# Minibinder mutations against an archaeal TfoX N-terminal domain-containing protein

The target was a TfoX N-terminal domain-containing protein from Archaea.

Target sequence: MILDQRAISLADLGLAVDILSDVKAKKMFGANAFAHQNKVFCMVAKTGEMVFKFDVQEVYDRMVTDFEAKPWSPTKRSFGNWLELPKTYCDDQDIILEWAALAHGSI

Starting binder sequence: SLISDLDEVQMEFLKFLKKNGMVKNVNEDLSEDERDAILERALKKDSGRFRELFEEFFKNRNISPYIKEMFEIFLLDLAQ

Folding the sequences together gives this model.
Amino acid sequence: MILDQRAISLADLGLAVDILSDVKAKKMFGANAFAHQNKVFCMVAKTGEMVFKFDVQEVYDRMVTDFEAKPWSPTKRSFGNWLELPKTYCDDQDIILEWAALAHGSI
Amino acid sequence: SLISDLDEVQMEFLKFLKKNGMVKNVNEDLSEDERDAILERALKKDSGRFRELFEEFFKNRNISPYIKEMFEIFLLDLAQ
């Protein structure tokens, strides 16, 4: 059985954000995103990766260091403070929740 | 005034593309999926012209820098 990685990521990210306060789902340009206070803080990219925005620089730097996370760079250009959750952690729901909660709290 | 709603900016951008002859059948009743399909087809049909119009649209409008960044992100993701 072959499962759509995008659907798997969305289900896992959806579970994580479901326990966070005041989150709204948004769909734009085919991307499935979640917003808090009208700001998108995480989404599932078209190719299935989970990406998170960390607007507090200390948090951003910590995620880079602790998880060896890399800027999300779909065309070799990074955007603001967006990090991709490394694939080695994508099956760890506790880490997904940690990332989502920290991005949510950075709003 | 400053426009800060993603859905509002997307609809305004679609109207701008229609005005410039790049897309058709733009109206206020489009679903999110219909809007995405129109943008995807336009970008794939003529990415050079699409990018020119994107830059023109944001150059002369008072739109939140956050919104422009999100559009750039969504468009690059769409183009993959």

All structures and binding outcomes described here came from computation, not experiment.

## Helix 1 and the C-terminal region

The first design introduced Lys18Leu into helix 1 of the binder, where the lysine had no persistent contact with the target. The mutation was predicted to be tolerated, and the starting sequence remained the best design so far. Leucine also stayed clear of the target, which probably explains why trading a charged side chain for a hydrophobic one mattered so little.

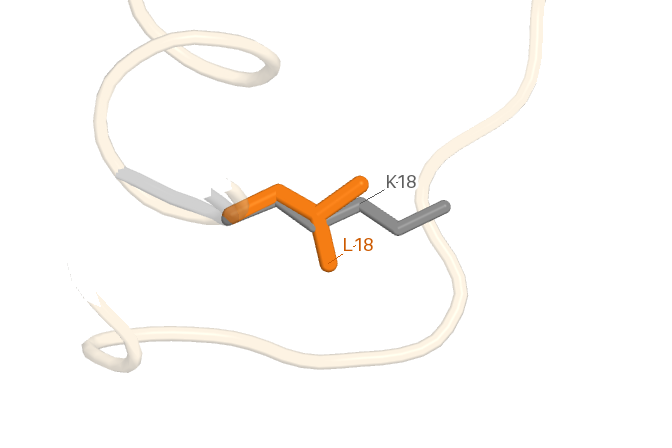
Lys18Leu, with the old binder overlaid on the new pose, the old side chain in gray and the new one in orange; target residues, blue in the close-ups, are too distant to appear here. Dashes in these pictures mark polar contacts in a single prediction; the discussion ignores those that don't recur across predictions.

Phe71Leu replaced a helix 4 ring that rested against the target's Met28 and Phe29. Predicted affinity was essentially unchanged, and the mutation was not kept. Leucine retained Phe29 but lost Met28, while the binder's Gln10, Asp36 and Phe74 gained contacts with target Phe29, Gly30 and Ala33, respectively. These adjustments may have offset the smaller side chain.

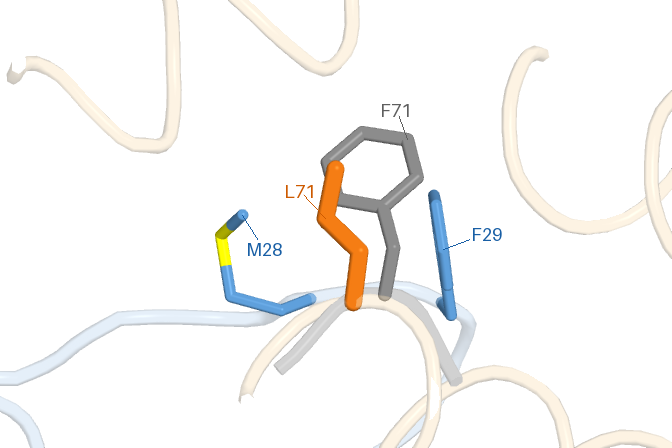
Phe71Leu beside target residues Met28 and Phe29.

At the binder's C-terminus, Gln80Leu altered a loop residue that only grazed target Lys46, Thr47 and Pro74. This design ranked level with the starting sequence, which was retained. Leucine merely brushed Pro74, and the binder's Glu69 picked up target Phe79. The chain end apparently buried too little surface for extra hydrophobicity to help.

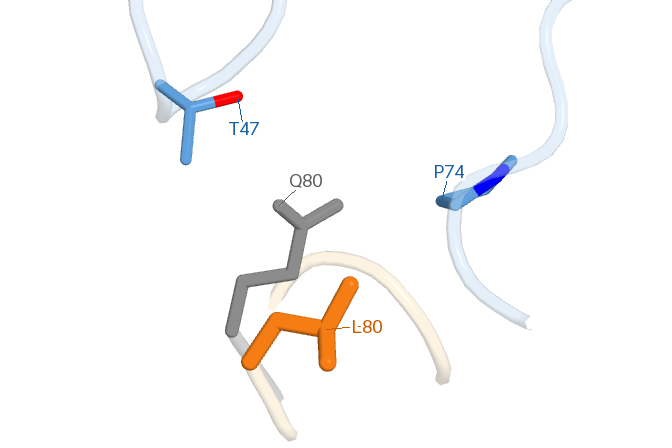
Gln80Leu near target residues Thr47 and Pro74.

## Helix 4 opposite the target's Trp72 and Phe79

Ile73Ser placed a small polar residue in helix 4, where isoleucine had nestled among the target's Met43, Trp72, Phe79 and Trp82. The change was predicted to be tolerated but offered no advantage and was dropped. Serine made only glancing contact with the aromatic residues. Elsewhere, binder Phe74 gained target Ala33, and binder Leu75 lost target Phe29. Despite its hydrophobic surroundings, the full bulk of isoleucine seemed dispensable.

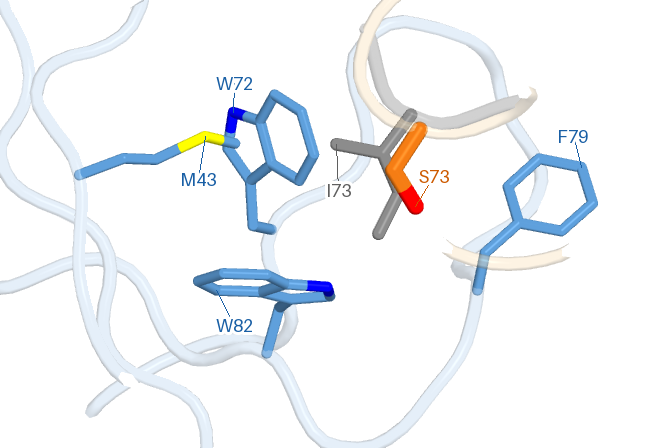
Ile73Ser among target residues Met43, Trp72, Phe79 and Trp82.

One helical turn further along, binder Leu76 lay against the target's Thr75 and Phe79, and the next design carried Leu76Phe. It was expected to leave affinity about the same and was not adopted. Phenylalanine touched the same residues as leucine, suggesting that this target loop had room for a ring but little to offer it.

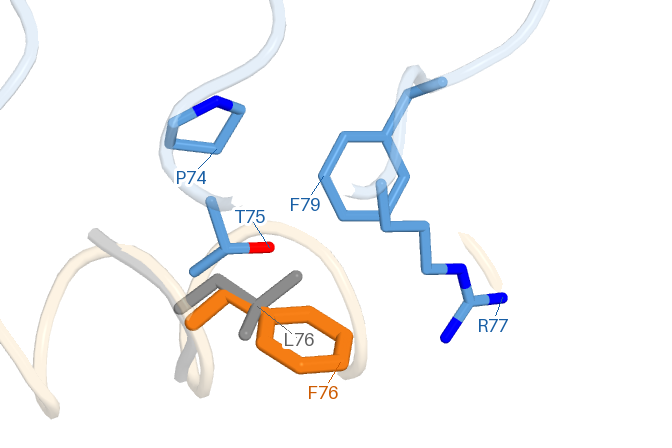
Leu76Phe with target residues Pro74, Thr75, Arg77 and Phe79.

Leu76Tyr exchanged the same leucine, with its contacts to target Thr75 and Phe79, for a ring bearing a hydroxyl. Again, predicted affinity hardly moved, and leucine stayed. Tyrosine leaned on the target's Pro74 and Thr75 and formed a hydrogen bond to the Pro74 backbone, but no longer engaged Phe79. The polar gain and the hydrophobic loss may have cancelled.

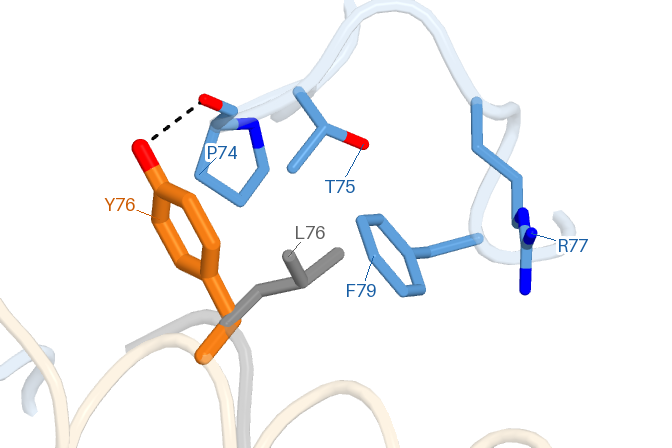
Leu76Tyr with target residues Pro74, Thr75, Arg77 and Phe79.

Ile73Val removed one carbon from the binder side chain lodged among target Met43, Trp72, Phe79 and Trp82. The mutation was predicted to strengthen binding, and this became the best design so far. Valine preserved all of those contacts, while the binder's N-terminus engaged the target, Leu2 meeting Lys39 and Ile3 meeting Lys26 and Asn38. Some helix 4 interactions disappeared, including the salt bridge from binder Glu72 to target Arg77. Valine may have let the binder settle more comfortably than isoleucine while retaining the hydrophobic contact that serine largely gave up.

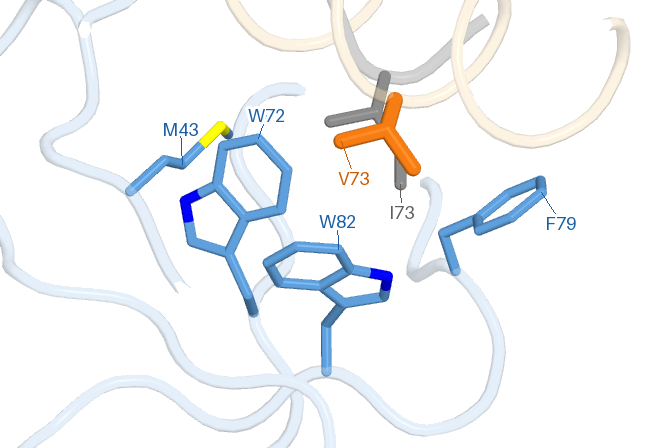
Ile73Val among target residues Met43, Trp72, Phe79 and Trp82.

## The Met28 and Lys46 regions of the target

Leu6Pro was made on the Val73 background, at a helix 1 leucine that contacted the target's Met28. The design ranked worse and was discarded. No reliable bound arrangement emerged, so new contacts could not be assigned. Proline lacks the backbone NH used in helical hydrogen bonding and may have distorted helix 1 as well as removing Met28's leucine partner.

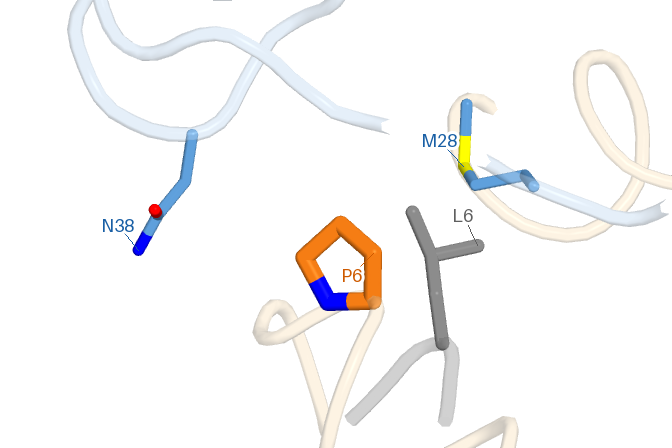
Leu6Pro with target residues Met28 and Asn38.

Asp77Asn neutralized a helix 4 residue that touched target Met43, Ala45, Lys46 and Trp72 and was hydrogen-bonded to the Lys46 backbone. Predicted affinity increased greatly, making Ile73Val + Asp77Asn the best design so far. Asparagine kept those interactions except the one with Met43 and added a hydrogen bond to the backbone of target Phe29. Binder Gln10 also reached Phe29, and binder Leu2 formed a backbone hydrogen bond to target Asn38.

Aspartate had made no salt bridge with the target's Lys46, so its charge may have been costly to bury. An amide is nearly the same size but is neutral and can donate hydrogen bonds as well as accept them, which plausibly suited a site lined by backbone groups.

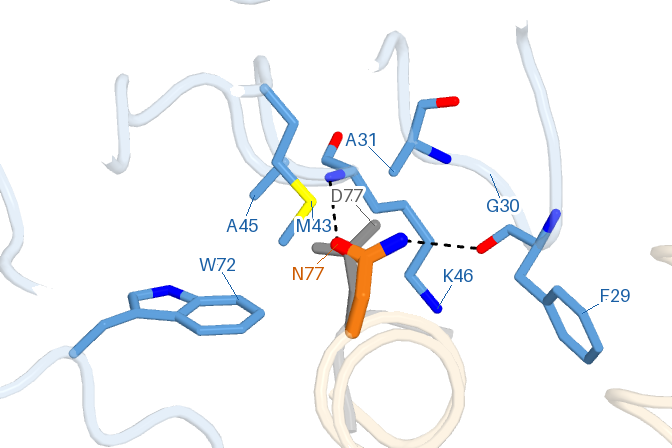
Asp77Asn surrounded by target residues Phe29, Gly30, Ala31, Met43, Ala45, Lys46 and Trp72.

## Helices 2 to 4

Val73Pro replaced the binder valine, which now contacted the target's Trp72, Phe79 and Trp82. This was predicted to be severely damaging, and valine was retained. The complex could not be modelled with confidence. Because serine had been tolerated here in the starting sequence, disruption of helix 4 was a likelier cause than lost side-chain contact alone.

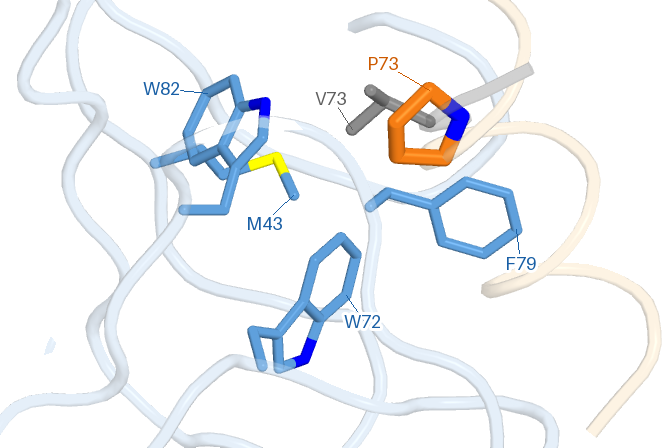
Val73Pro with target residues Met43, Trp72, Phe79 and Trp82.

In binder helix 3, Asn60Gln lengthened a residue that had no lasting contact with the target. The mutation was expected to reduce affinity and was not carried forward. Glutamine likewise remained off the interface, while binder Leu76 exchanged target Ser78 for Thr75. The contacts did not explain the decline.

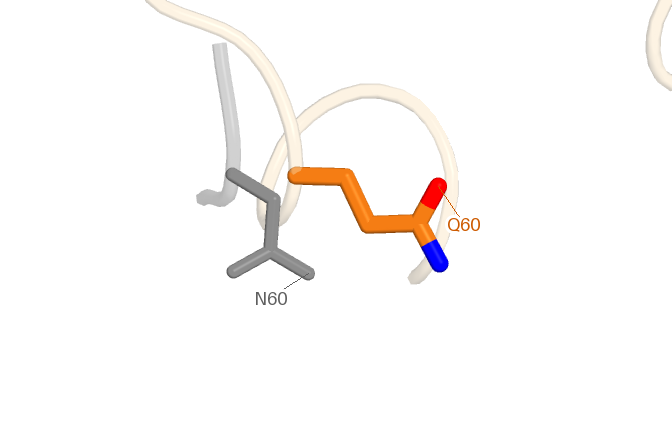
Asn60Gln, with no target residue close enough to be drawn.

Leu78Ser changed a residue near the end of helix 4 whose side chain met target Phe29 and whose backbone was hydrogen-bonded to target Lys46. The design ranked far below the best design so far and was rejected. Serine still touched Phe29, but the hydrogen bond was gone. Helix 1 also loosened, with Ile3, Leu6 and Gln10 losing the target's Lys26, Met28 and Phe29, respectively, although binder Asp36 and Phe71 gained Met28. Leucine's hydrophobic bulk probably helped seat the helix end and position its backbone.

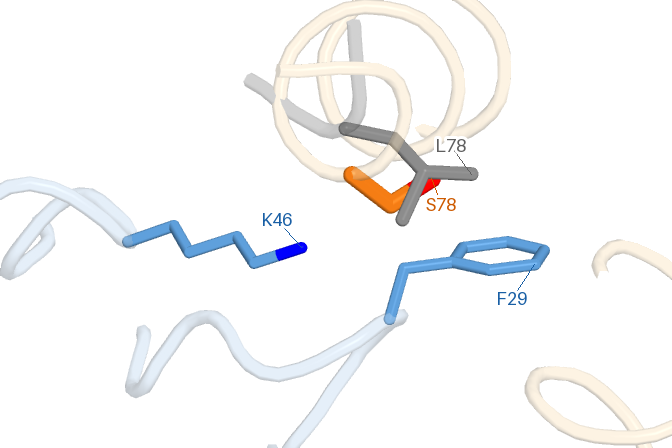
Leu78Ser beside target residues Phe29 and Lys46.

Helix 2 approached the same target Phe29 through Leu39, and the next mutation was Leu39Tyr. It was predicted to weaken binding, so leucine was kept. Tyrosine maintained the Phe29 contact, but binder Glu32 lost its salt bridge to target Lys26, and binder Leu76 lost target Ser78. The larger ring may have nudged helix 2 out of place without adding a useful interaction.

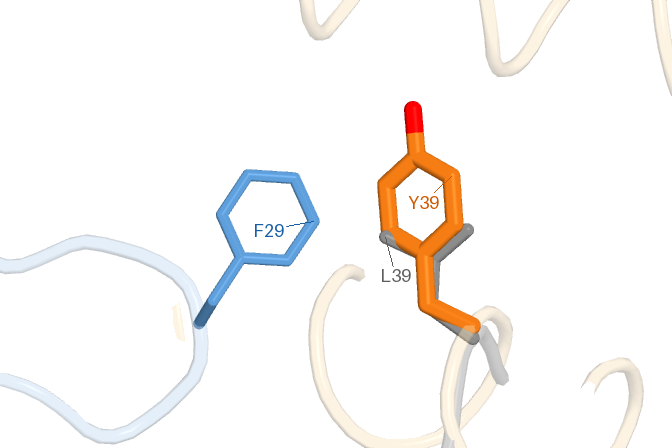
Leu39Tyr next to target residue Phe29.

Glu69Pro targeted a helix 4 glutamate that formed a salt bridge with the target's Lys53 and lay against its Phe79. Predicted affinity decreased sharply, and the mutation was dropped. Proline had no sustained target contact, and binder Leu2 let go of target Asn38 and Lys39. Both the lost charge pair and a distorted helix could have contributed, and this design could not separate them.

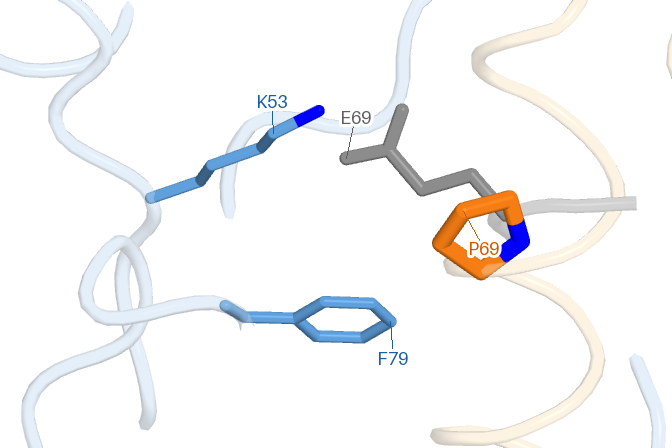
Glu69Pro with target residues Lys53 and Phe79.

## The Phe29 patch and the Thr75 loop of the target

Phe74Tyr added a hydroxyl to the helix 4 ring surrounded by target Met28, Phe29, Ala31, Ala33 and Met43. The design ranked much worse and was set aside. Its placement on the target was too uncertain for contacts to be read. This nonpolar pocket may have offered the hydroxyl neither space nor a hydrogen-bonding partner.

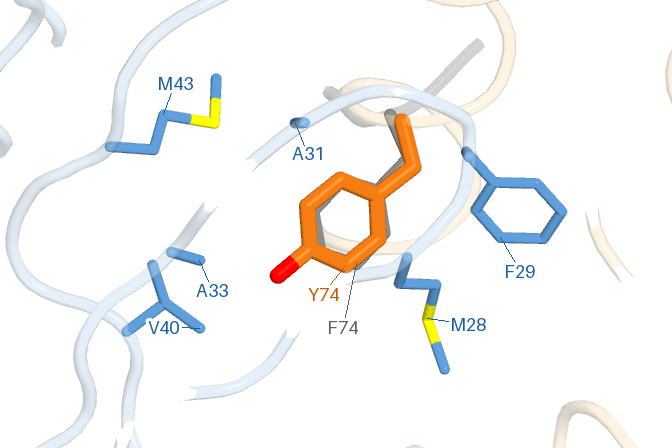
Phe74Tyr with target residues Met28, Phe29, Ala31, Ala33, Val40 and Met43.

In helix 1, Gln10Ile replaced a glutamine that ran alongside the target's Met28 and Phe29. This was expected to reduce affinity substantially, and glutamine was retained. No dependable model of the complex was obtained. Although both target neighbors were hydrophobic, isoleucine branches close to the backbone and may have fitted poorly where a longer, flexible side chain had lain.

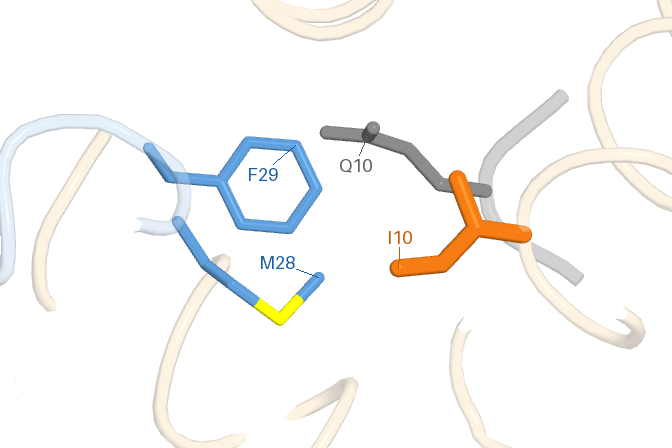
Gln10Ile with target residues Met28 and Phe29.

Phe74Val put a small aliphatic side chain in place of the binder ring that contacted target Met28, Phe29, Ala31, Ala33 and Met43. It was predicted to be highly damaging and was not kept. The binding mode was again unresolved. Valine probably left the pocket underfilled, which, together with the tyrosine result, suggested a need for a nonpolar group close to phenylalanine in size.

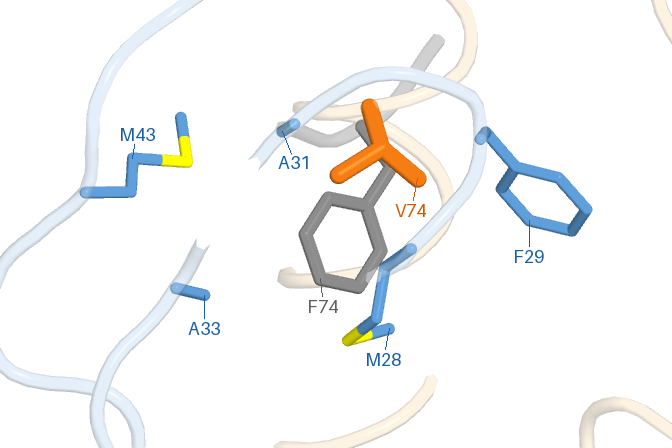
Phe74Val with target residues Met28, Phe29, Ala31, Ala33 and Met43.

Leu76Glu introduced a negative charge in helix 4, where leucine now contacted the target's Trp72, Arg77, Ser78 and Phe79. The mutation was predicted to strengthen binding greatly and was carried forward. Glutamate lay along target Pro74, Thr75 and Phe79 and formed a hydrogen bond with Thr75. Binder Leu6 and Phe13 gained target Lys26 and Phe29, respectively, and binder Glu32 bonded to the target's Lys27 backbone, while binder Leu2 lost its contacts.

Glutamate appeared to combine the Phe79 contact seen with phenylalanine and a hydrogen bond to the loop, which tyrosine had achieved only without Phe79. The nearby target Arg77 may also have favored a negative charge, although Glu76 formed no salt bridge with it. The aromatic mutations had been made in the starting sequence, so the comparison was indirect.

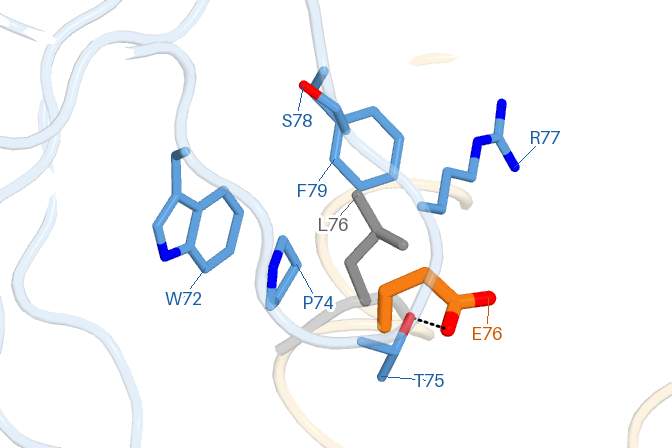
Leu76Glu with target residues Trp72, Pro74, Thr75, Arg77, Ser78 and Phe79.

## The resulting complex

The best design overall was Ile73Val + Leu76Glu + Asp77Asn. It ranked far better than the starting binder, and its interface was predicted with confidence.

Final binder sequence: SLISDLDEVQMEFLKFLKKNGMVKNVNEDLSEDERDAILERALKKDSGRFRELFEEFFKNRNISPYIKEMFEVFLENLAQ

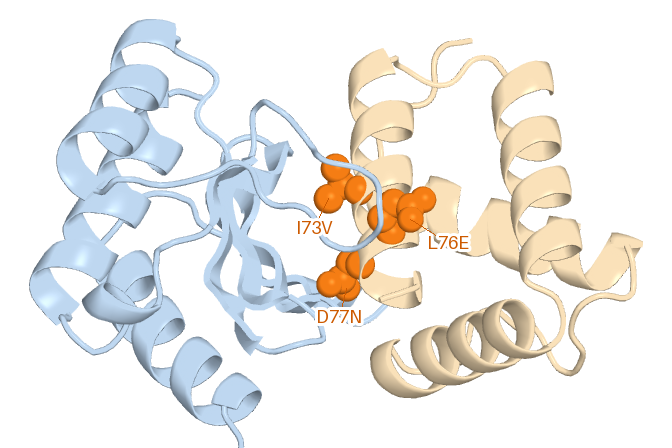
The whole final complex, with the target in pale blue, the binder in pale orange and the side chains that differ from the start as orange spheres.

## What the target wants from a binder

The predictions favored an intact helix 4 presenting a hydrophobic core with well-placed polar groups beside it. Binder position 74 called for phenylalanine against the target's Met28 and Phe29, and leucine was preferred at positions 39 and 78 around Phe29. Position 73 did best with a compact valine against target Trp72, Phe79 and Trp82. The largest predicted gains came from a neutral amide at position 77, bonding to the target's Phe29 and Lys46 backbones, and from glutamate at position 76, bonding to target Thr75.

Binder Leu6 and Gln10 supported this core at target Met28. In the final model, acidic binder residues also met the target's basic rim, pairing Asp7 with Lys26, Asp33 and Asp36 with Lys27, Glu40 with Lys46, and Glu72 with Arg77, although these pairs were not tested individually.

The predictions disfavored proline at helical binder positions 6, 69 and 73, tyrosine at 39 or 74, valine at 74, serine at 78, isoleucine at 10 and, for unclear reasons, glutamine at 60. Leucine at 18, 71 or 80 and aromatic rings at 76 were tolerated but brought no predicted benefit.